Researcher: The target is an NlpC/P60 domain-containing protein from Hydrogenovibrio, possibly just one domain of it, and the binder is a nanobody.

Target sequence: MLARLPHFGKLSALLALAALQSLWLAGCASTPPKQVGYPIHHTQSYPKLKTNFANTQAVKKKLLREYSQWKQTPYRYGGETKKGIDCSAFVQTTFKQQFGLILPRTTKQQVTAGHYVPMSKLQPGDVVFFNIGLGVFNSGHHNGIYLGNHHFMHASSSEGVTISSLDNDFWRRHYWTARRIGTSLAQKP

Starting nanobody: QVQLQESGGGLVQAGGSLRLSCAASGSIFKLNRMDWDRQAPGKQRELVATILSDGFILYADSVKGRFTISRDNAKNTVYLQMNSLKPEDTAVYYCNAGVIGRSGRARSYWGQGTQVTVSS

In silico complex, binder last:
Amino acid sequence: MLARLPHFGKLSALLALAALQSLWLAGCASTPPKQVGYPIHHTQSYPKLKTNFANTQAVKKKLLREYSQWKQTPYRYGGETKKGIDCSAFVQTTFKQQFGLILPRTTKQQVTAGHYVPMSKLQPGDVVFFNIGLGVFNSGHHNGIYLGNHHFMHASSSEGVTISSLDNDFWRRHYWTARRIGTSLAQKP
Amino acid sequence: QVQLQESGGGLVQAGGSLRLSCAASGSIFKLNRMDWDRQAPGKQRELVATILSDGFILYADSVKGRFTISRDNAKNTVYLQMNSLKPEDTAVYYCNAGVIGRSGRARSYWGQGTQVTVSS
């Protein structure tokens, strides 16, 4: 009696522990954990976004205006002005000036913004990222803004602010990922 | 090492047409990008049109529908057909090129410019 009860009780305790573990796992599945990453800070004008990002023609038009203003601005590491700008500062400045969206300053921080976009689903306004260094830890990372038709605008270290092709061997070989930061909500003016 | 020469500028009445040419010469592996920019007196230089080697084309809003950019890859030459010219199109027009060398990276080159004057 007593020896069988402790053995039977241990088996019942193991089943109860397994059920509690399953309840904890099931509870976690209903709400995704907070992702580790740098959050996007929207301006107080978030409901007043200038552009619906589902309207790709309107997005492309704004991007081309920004390119026209910044074209040939020299590249400068840590630069943020017409005297010199780096890749992530150009992305940050473009989103602020054309879309009223405040992005983080660095490429490492920007790669966690918005949501992932596969290369086959790129649309104007998506941010494209490249790994041109030896490591994946911020060294040698580069980015730009997709314009459509496999082209992107960026601050190039050799040309300044310019347009390049994703089909170019260098950029194709170093392609990493893309993020969609803007909203596709119907927020008409 | 790379030289760009613009031609085809001049004086024309409003509503008229001009065709600009930009010929690239020198050590060229691939002419990747050709732009037309313009600078009016007292204004900043602005993009007019872009053409890439794969046929990708962009126009400034102010010229779309009136100007046509094209290229002849065999001659390393870019053209700007300017129709329905307006006095506000008066500027020096510059050719700008992104040239791919043996490194596979593009470098930027500028022409000397050609004057376009549109009389009212």
């Amino acid at each position: 009696m007593l020896a069988r009860l402790p053995h039977f009780g241990k088996l019942s305790a193991l089943l109860a522990l397994a059920a509690l573990q399953s309840l904890w796992l099931a509870g976690c599945a209903s709400t995704p954990p907070k992702q580790v990453g740098y959050p996007i800070h929207h301006t107080q004008s978030y409901p007043k976004l200038k552009t619906n990002f589902a309207n790709t023609q309107a997005v492309k038009k704004k991007l081309l205006r920004e390119y026209s203003q910044w074209k040939q601005t020299p590249y400068r590491y840590g630069g943020e002005t017409k005297k010199g700008i780096d890749c992530s500062a150009f992305v940050q400045t473009t989103f602020k000036q054309q879309f009223g969206l405040i992005l983080p300053r660095t490429t490492k921080q920007q790669v966690t913004a918005g949501h992932y976009v596969p290369m086959s689903k790129l649309q104007p306004g998506d941010v494209v990222f490249f790994n041109i260094g030896l490591g994946v830890f911020n060294s040698g990372h580069h980015n730009g803004i997709y314009l459509g038709n496999h082209h992107f605008m960026h601050a190039s270290s050799s040309e300044g602010v310019t347009i390049s092709s994703l089909d170019n061997d260098f950029w194709r070989r170093h392609y990493w990922t893309a993020r969609r930061i803007g909203t596709s909500l119907a927020q008409k003016p | 090492q790379v030289q760009l020469q613009e031609s085809g500028g001049g004086l024309v009445q409003a509503g008229g047409s001009l065709r600009l040419s930009c010929a690239a010469s020198g050590s060229i592996f691939k002419l990747n990008r050709m732009d037309w920019d313009r600078q009016a007196p007292g204004k900043q230089r602005e993009l007019v049109a872009t053409i890439l080697s794969d046929g990708f084309i962009l126009y400034a809003d102010s010229v779309k529908g009136r100007f046509t950019i094209s290229r002849d890859n065999a001659k390393n030459t870019v053209y700007l057909q300017m129709n329905s010219l307006k006095p506000e199109d008066t500027a020096v027009y510059y050719c700008n090129a992104g040239v791919i060398g043996r490194s596979g990276r593009a470098r930027s080159y500028w022409g000397q410019g050609t004057q376009v004057t549109v009389s009212s």

Where is the site?

Modeller: It spans a helical stretch including target L64 and Y67, a loop carrying K71 and Q72, and strands bearing H151, E159, T162 and I163. Numbering is sequential along each chain, not by an antibody scheme. All structures and outcomes here are computed, not measured.

Researcher: The first candidate is D35G/R105K/R107Y. Binder D35, in CDR1, forms a salt bridge with target K71. In CDR3, R105 hydrogen-bonds to target S157 and rests against F170, while R107 grazes S158 and E159. What happens?

Modeller: It comes out far behind the starting design in the prediction, with no reliable binding arrangement. Losing the acid beside K71 is a plausible cause, but the swaps cannot be separated.

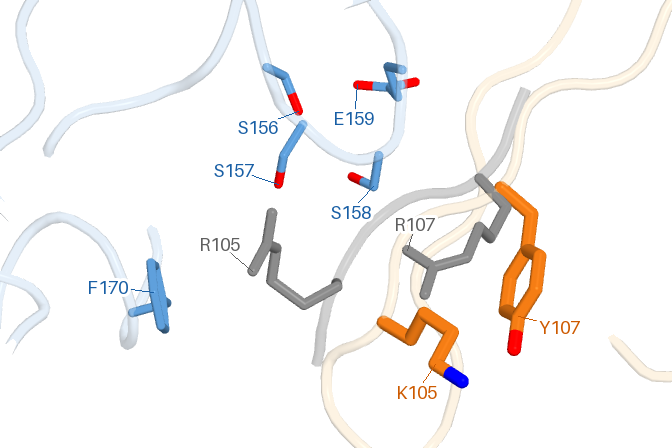
R105K and R107Y near target S157, S158, E159 and F170, with old side chains gray, new ones orange and target residues blue. In every panel, a dashed line is a polar contact in that particular model; the text counts only contacts that most of the models share.

Researcher: What about F56H/N96E/A106L? Binder F56, in CDR2, lies against target H151 and I163. In CDR3, N96 hydrogen-bonds to K71, and A106 touches E159 while its backbone bonds to S158.

Modeller: Computed binding drops sharply, and the nanobody cannot be placed with confidence. An acid near K71 might look attractive, but it arrives with a more polar ring and a bulkier loop residue, so blame is unclear.

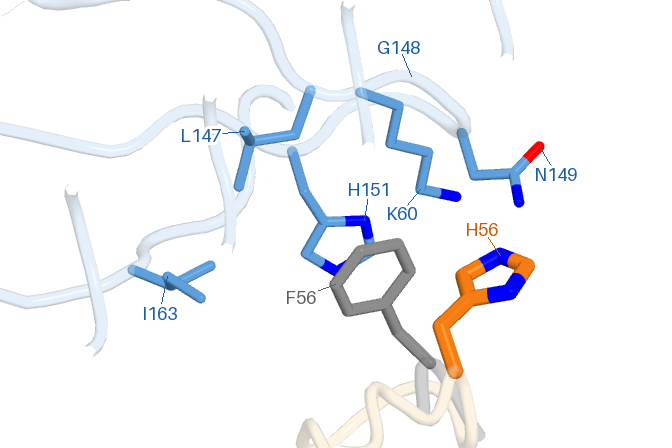
F56H beside target L147, N149, H151 and I163.

Researcher: And D54N alone? This CDR2 aspartate hydrogen-bonds to target H151.

Modeller: Predicted binding is reduced. N54 finds no lasting partner, the nanobody moves, and its R33 lets go of target E159 and T162. The amide is similar in size, so H151 probably favors the charged carboxylate as an acceptor.

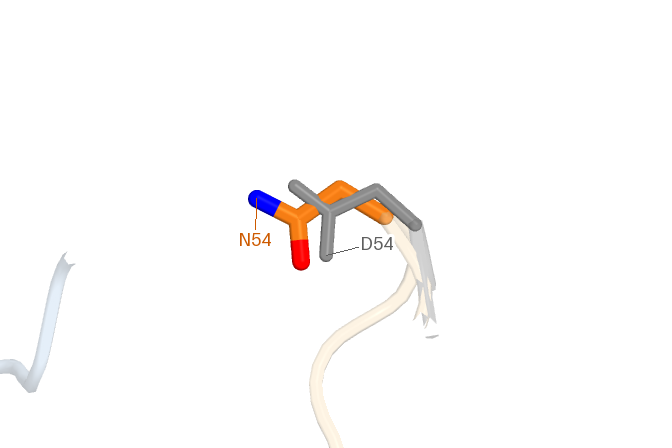
D54N, with no target residue close enough to draw.

Researcher: How does N96Y fare, replacing the binder's hydrogen-bond partner for target K71?

Modeller: The predicted effect is strongly negative, and no dependable complex emerges. A tyrosine ring may be too large where a compact amide meets the lysine.

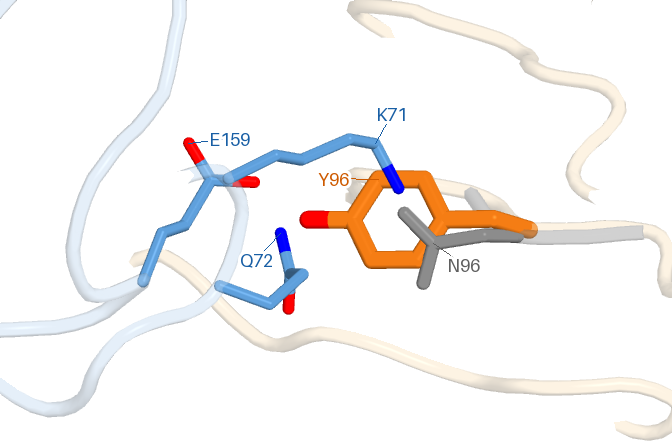
N96Y near target K71, Q72 and E159.

Researcher: D35S changes just the CDR1 aspartate that pairs with target K71. What does that do?

Modeller: Computed binding goes far down, leaving the placement uncertain. Serine is shorter and uncharged, which suggests the salt bridge matters even with binder D37 also serving K71. That fits the earlier candidate containing D35G.

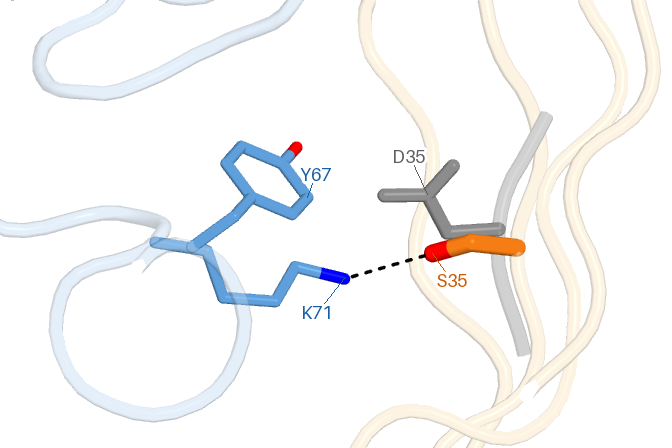
D35S beside target Y67 and K71.

Researcher: F56Y adds a hydroxyl to the binder ring that sits against target H151 and I163. Does it matter?

Modeller: Predicted binding is essentially unchanged, so the starting design remains the incumbent. Y56 keeps those contacts, suggesting either ring suits the patch. The nanobody settles differently: its W110 gains a hydrogen bond to Q72, while R33 loses E159 and T162, and L52 loses H151.

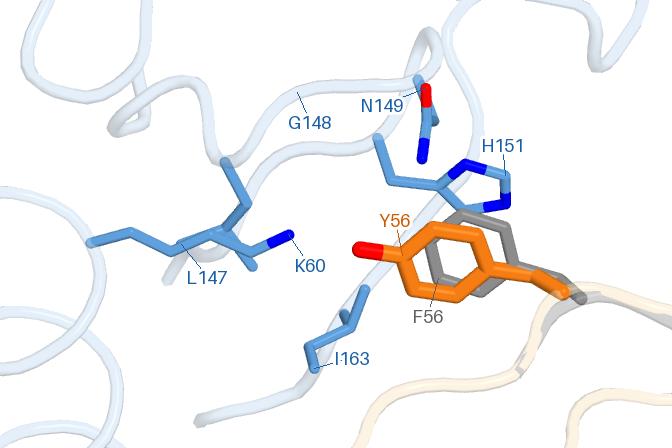
F56Y beside target L147, N149, H151 and I163.

Researcher: What of T50Y? Binder T50, in CDR2, has no consistent contact with the target.

Modeller: It falls far behind in the prediction, without a trustworthy docking position. A residue that touches nothing need not have spare room, and tyrosine may crowd the interface or neighboring binder side chains.

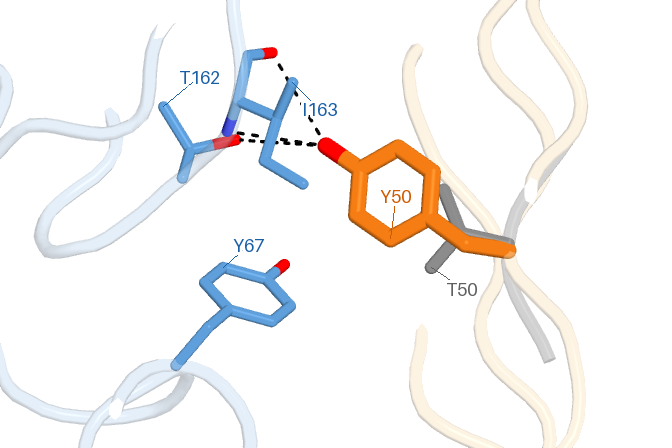
T50Y near target Y67, T162 and I163.

Researcher: Then S108N, in CDR3. The serine hydrogen-bonds to target Q72 and touches E159.

Modeller: Predicted binding is greatly improved, and this becomes the incumbent. N108 keeps the hydrogen bond and also nestles against Q72. The nanobody repositions, with its L47 backbone bonding to target S68 and its D61 meeting K61, while R33 gives up E159 and T162. The longer amide may favor a better overall seating.

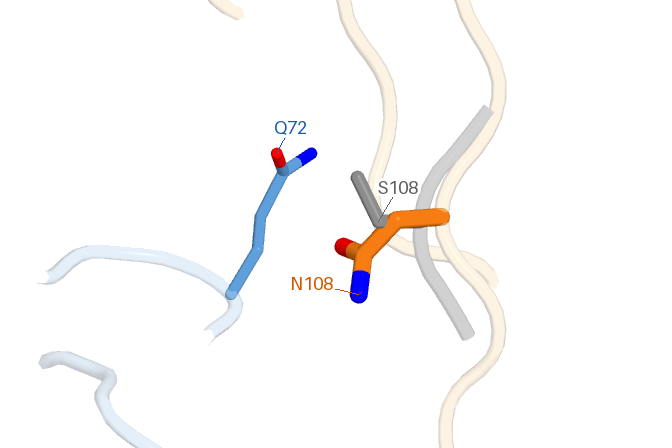
S108N beside target Q72.

Researcher: On that background, how about L52S/D54N/R105E? Binder L52, in CDR2, rests on target I163, D54 bonds to H151, and R105 now only brushes S157 and S158.

Modeller: The predicted effect is heavily negative. None of the new residues holds the target, and the nanobody slides so that its F56 leaves N149 and H151, despite new framework contacts with R65 and S68. CDR2 probably loses its grip, although only D54N has a separate result.

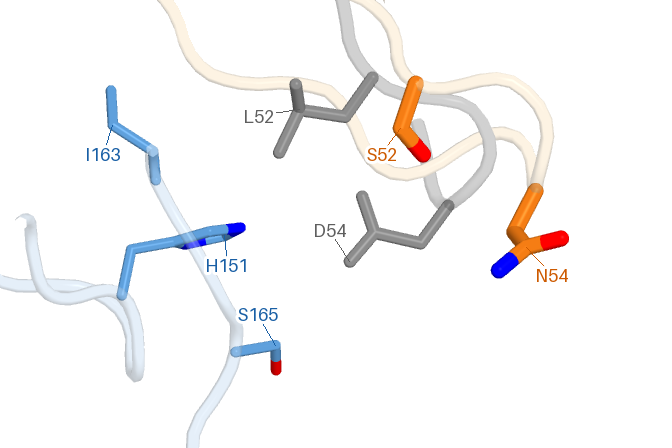
L52S and D54N near target H151, I163 and S165.

Researcher: And N32T/R33T/N108S? In CDR1, N32 grazes target E159 and R33 sits near the like-charged K71. Binder N108 is the amide against Q72.

Modeller: Computed binding goes down steeply. T32 meets E159, T33 makes only glancing contacts, and S108 still engages Q72, but binder W110 loses its packing there. Undoing the earlier gain at 108 is a reasonable suspect, though it is not isolated here.

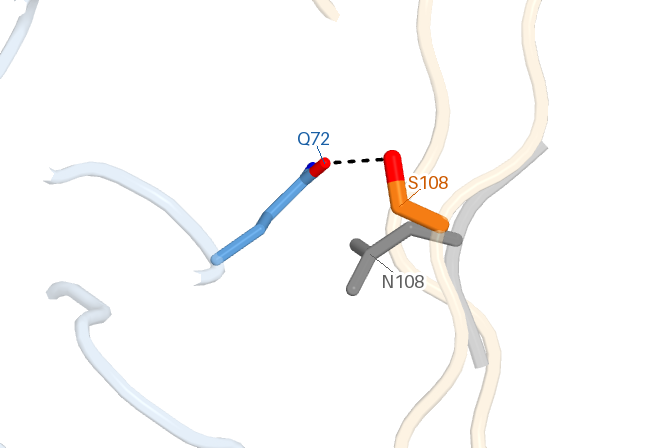
N108S beside target Q72.

Researcher: What does N32S do by itself, given that binder N32 hardly reaches target E159?

Modeller: It comes out behind the incumbent in the prediction. S32 skims E159 much as before, so the contacts do not explain the loss.

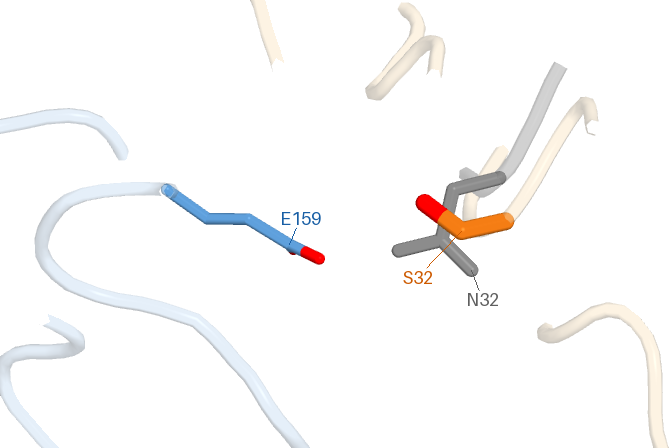
N32S near target E159.

Researcher: What about I100L? This CDR3 isoleucine just brushes target E159.

Modeller: The predicted effect is about neutral, and the incumbent stays. L100 has no persistent contact, so there seems to be little at stake in moving the side chain's branch point here.

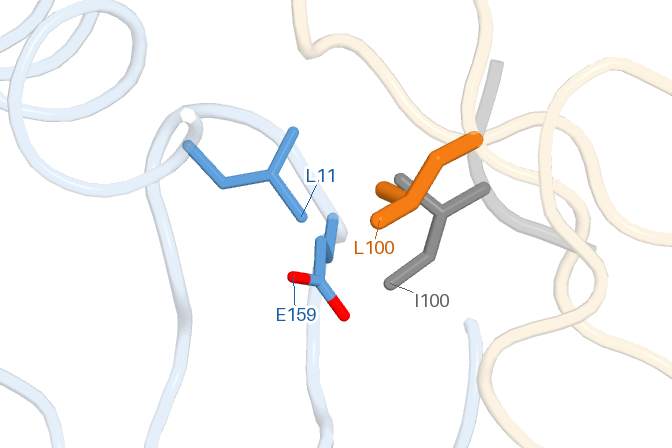
I100L with target L11 and E159.

Researcher: Take L52T/I100L/A106L. Binder L52 lies against target I163, I100 grazes E159, and A106 touches E159 while bonding backbone to backbone with S158.

Modeller: Predicted binding is much reduced. The nanobody shifts, T52 only skims H151 and I163, and L100 stays clear. L106 touches S158 and E159 but lacks the backbone bond. Since I100L alone is neutral on this background, the thinner hydrophobic contact or the bulk at 106 is likelier to be responsible.

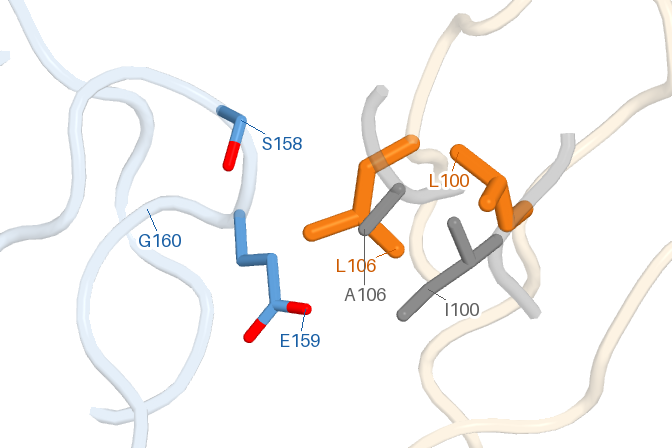
A106L and I100L near target S158, E159 and G160.

Researcher: D54H puts histidine in place of the binder aspartate bonded to target H151. How does it compare?

Modeller: Computed binding goes down. H54 keeps no hold on the target, and the nanobody moves. As with asparagine, being polar seems insufficient to replace the carboxylate.

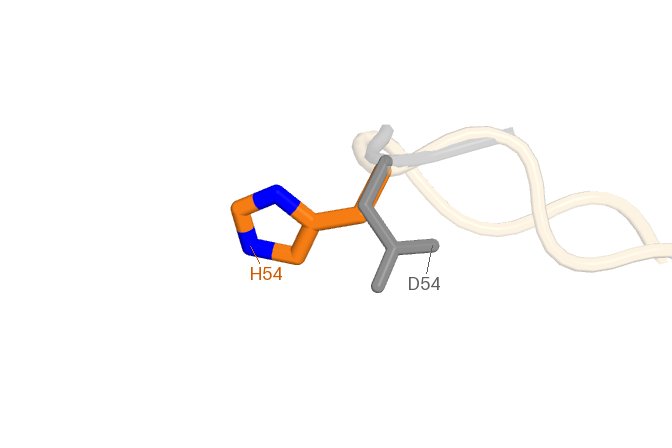
D54H, with no target residue close enough to draw.

Researcher: And G98R? This CDR3 glycine makes no regular contact with the target.

Modeller: It comes out ahead in the prediction and takes over as the incumbent, keeping N108. R98 lies along target E159, forms a salt bridge with it and hydrogen-bonds to the S158 backbone, while binder A106 loses its E159 contact. The long, positive side chain probably supplies a partner that the acid has lacked since R33 moved away.

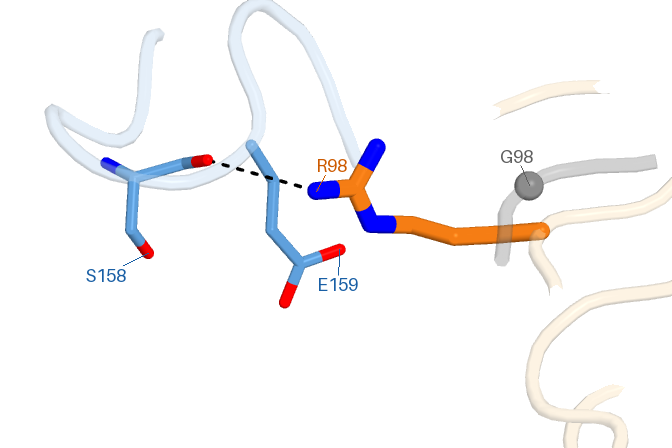
G98R beside target S158 and E159.

Researcher: With R98 present, what does N32S do? Binder N32 still only grazes target E159.

Modeller: The predicted effect is negative, and S32 makes no sustained contact. Serine trails on both backgrounds, so the longer amide may contribute something its faint contact does not reveal.

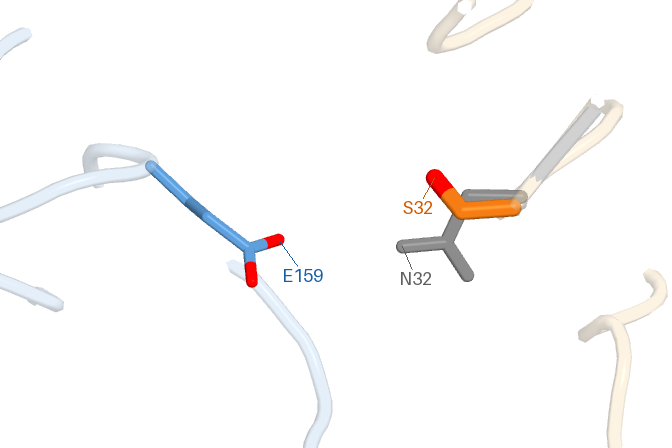
N32S near target E159.

Researcher: And I100L on this incumbent, where binder I100 has no stable target contact?

Modeller: Predicted binding is reduced. L100 does not engage either, though the nanobody shifts and its R33 regains a hydrogen bond to target T162. Those contacts offer no explanation, and the earlier neutral result suggests the effect depends on context.

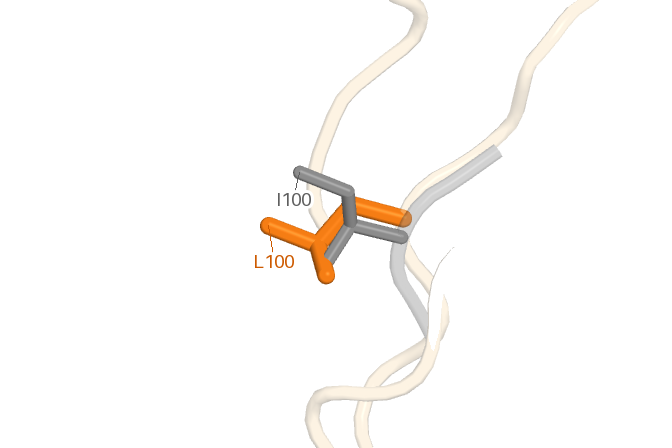
I100L, with no target residue close enough to draw.

Researcher: How about R33S/Y59H/I100L? Binder R33 sits near the positive target K71, Y59 in CDR2 brushes L64, and I100 is out of contact.

Modeller: Computed binding goes up, making this the incumbent. S33 makes no lasting contact, H59 still brushes L64, and L100 now rests against E159. As the nanobody resettles, its N32 hydrogen-bonds to E159, and R98 bonds to T162 and the V161 backbone. Relief of repulsion near K71 is plausible, but no single swap can take the credit.

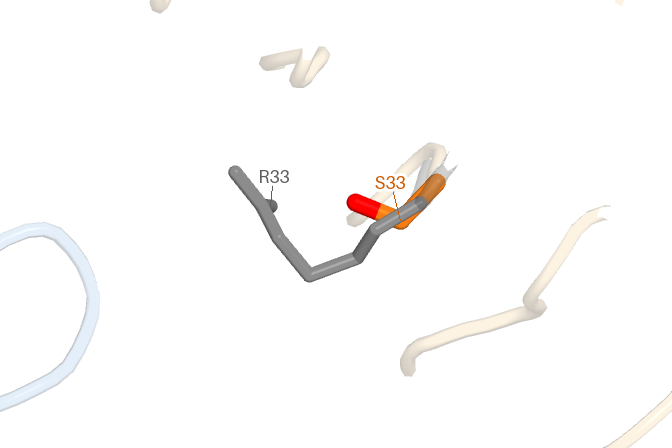
R33S, with no target residue close enough to draw.

Researcher: Which design is best overall?

Modeller: That one, carrying R33S/Y59H/G98R/I100L/S108N. It comes out far ahead of the start in the prediction, with a confidently modelled interface.

Final nanobody: QVQLQESGGGLVQAGGSLRLSCAASGSIFKLNSMDWDRQAPGKQRELVATILSDGFILHADSVKGRFTISRDNAKNTVYLQMNSLKPEDTAVYYCNARVLGRSGRARNYWGQGTQVTVSS

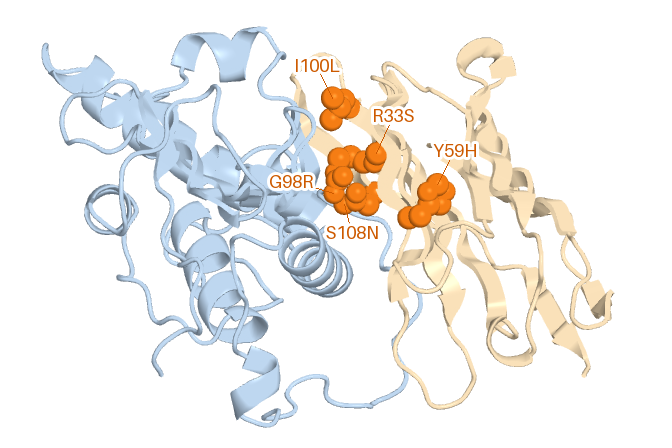
The whole final complex, with the target pale blue, the binder pale orange and side chains that differ from the start as orange spheres.

Researcher: So what does this target want from a binder?

Modeller: The predictions favor surrounding target K71 with acids at binder 35 and 37 and a compact amide at 96. Target Q72 suits asparagine at 108, alongside W110. Around target H151 and I163, they favor aspartate at 54, phenylalanine or tyrosine at 56 and leucine at 52. Binder L47 and L58 cover the helix at Y67 and L64, and D61 pairs with target K61.

Along target S158 to T162, the favored arrangement has arginine at binder 98, asparagine at 32 and alanine at 106 with its backbone bond intact. Serine at 33 and leucine at 100 have support only in combination with H59. The predictions argue against removing the acids at 35 or 54, putting tyrosine at 50 or 96, and shortening 32 to serine.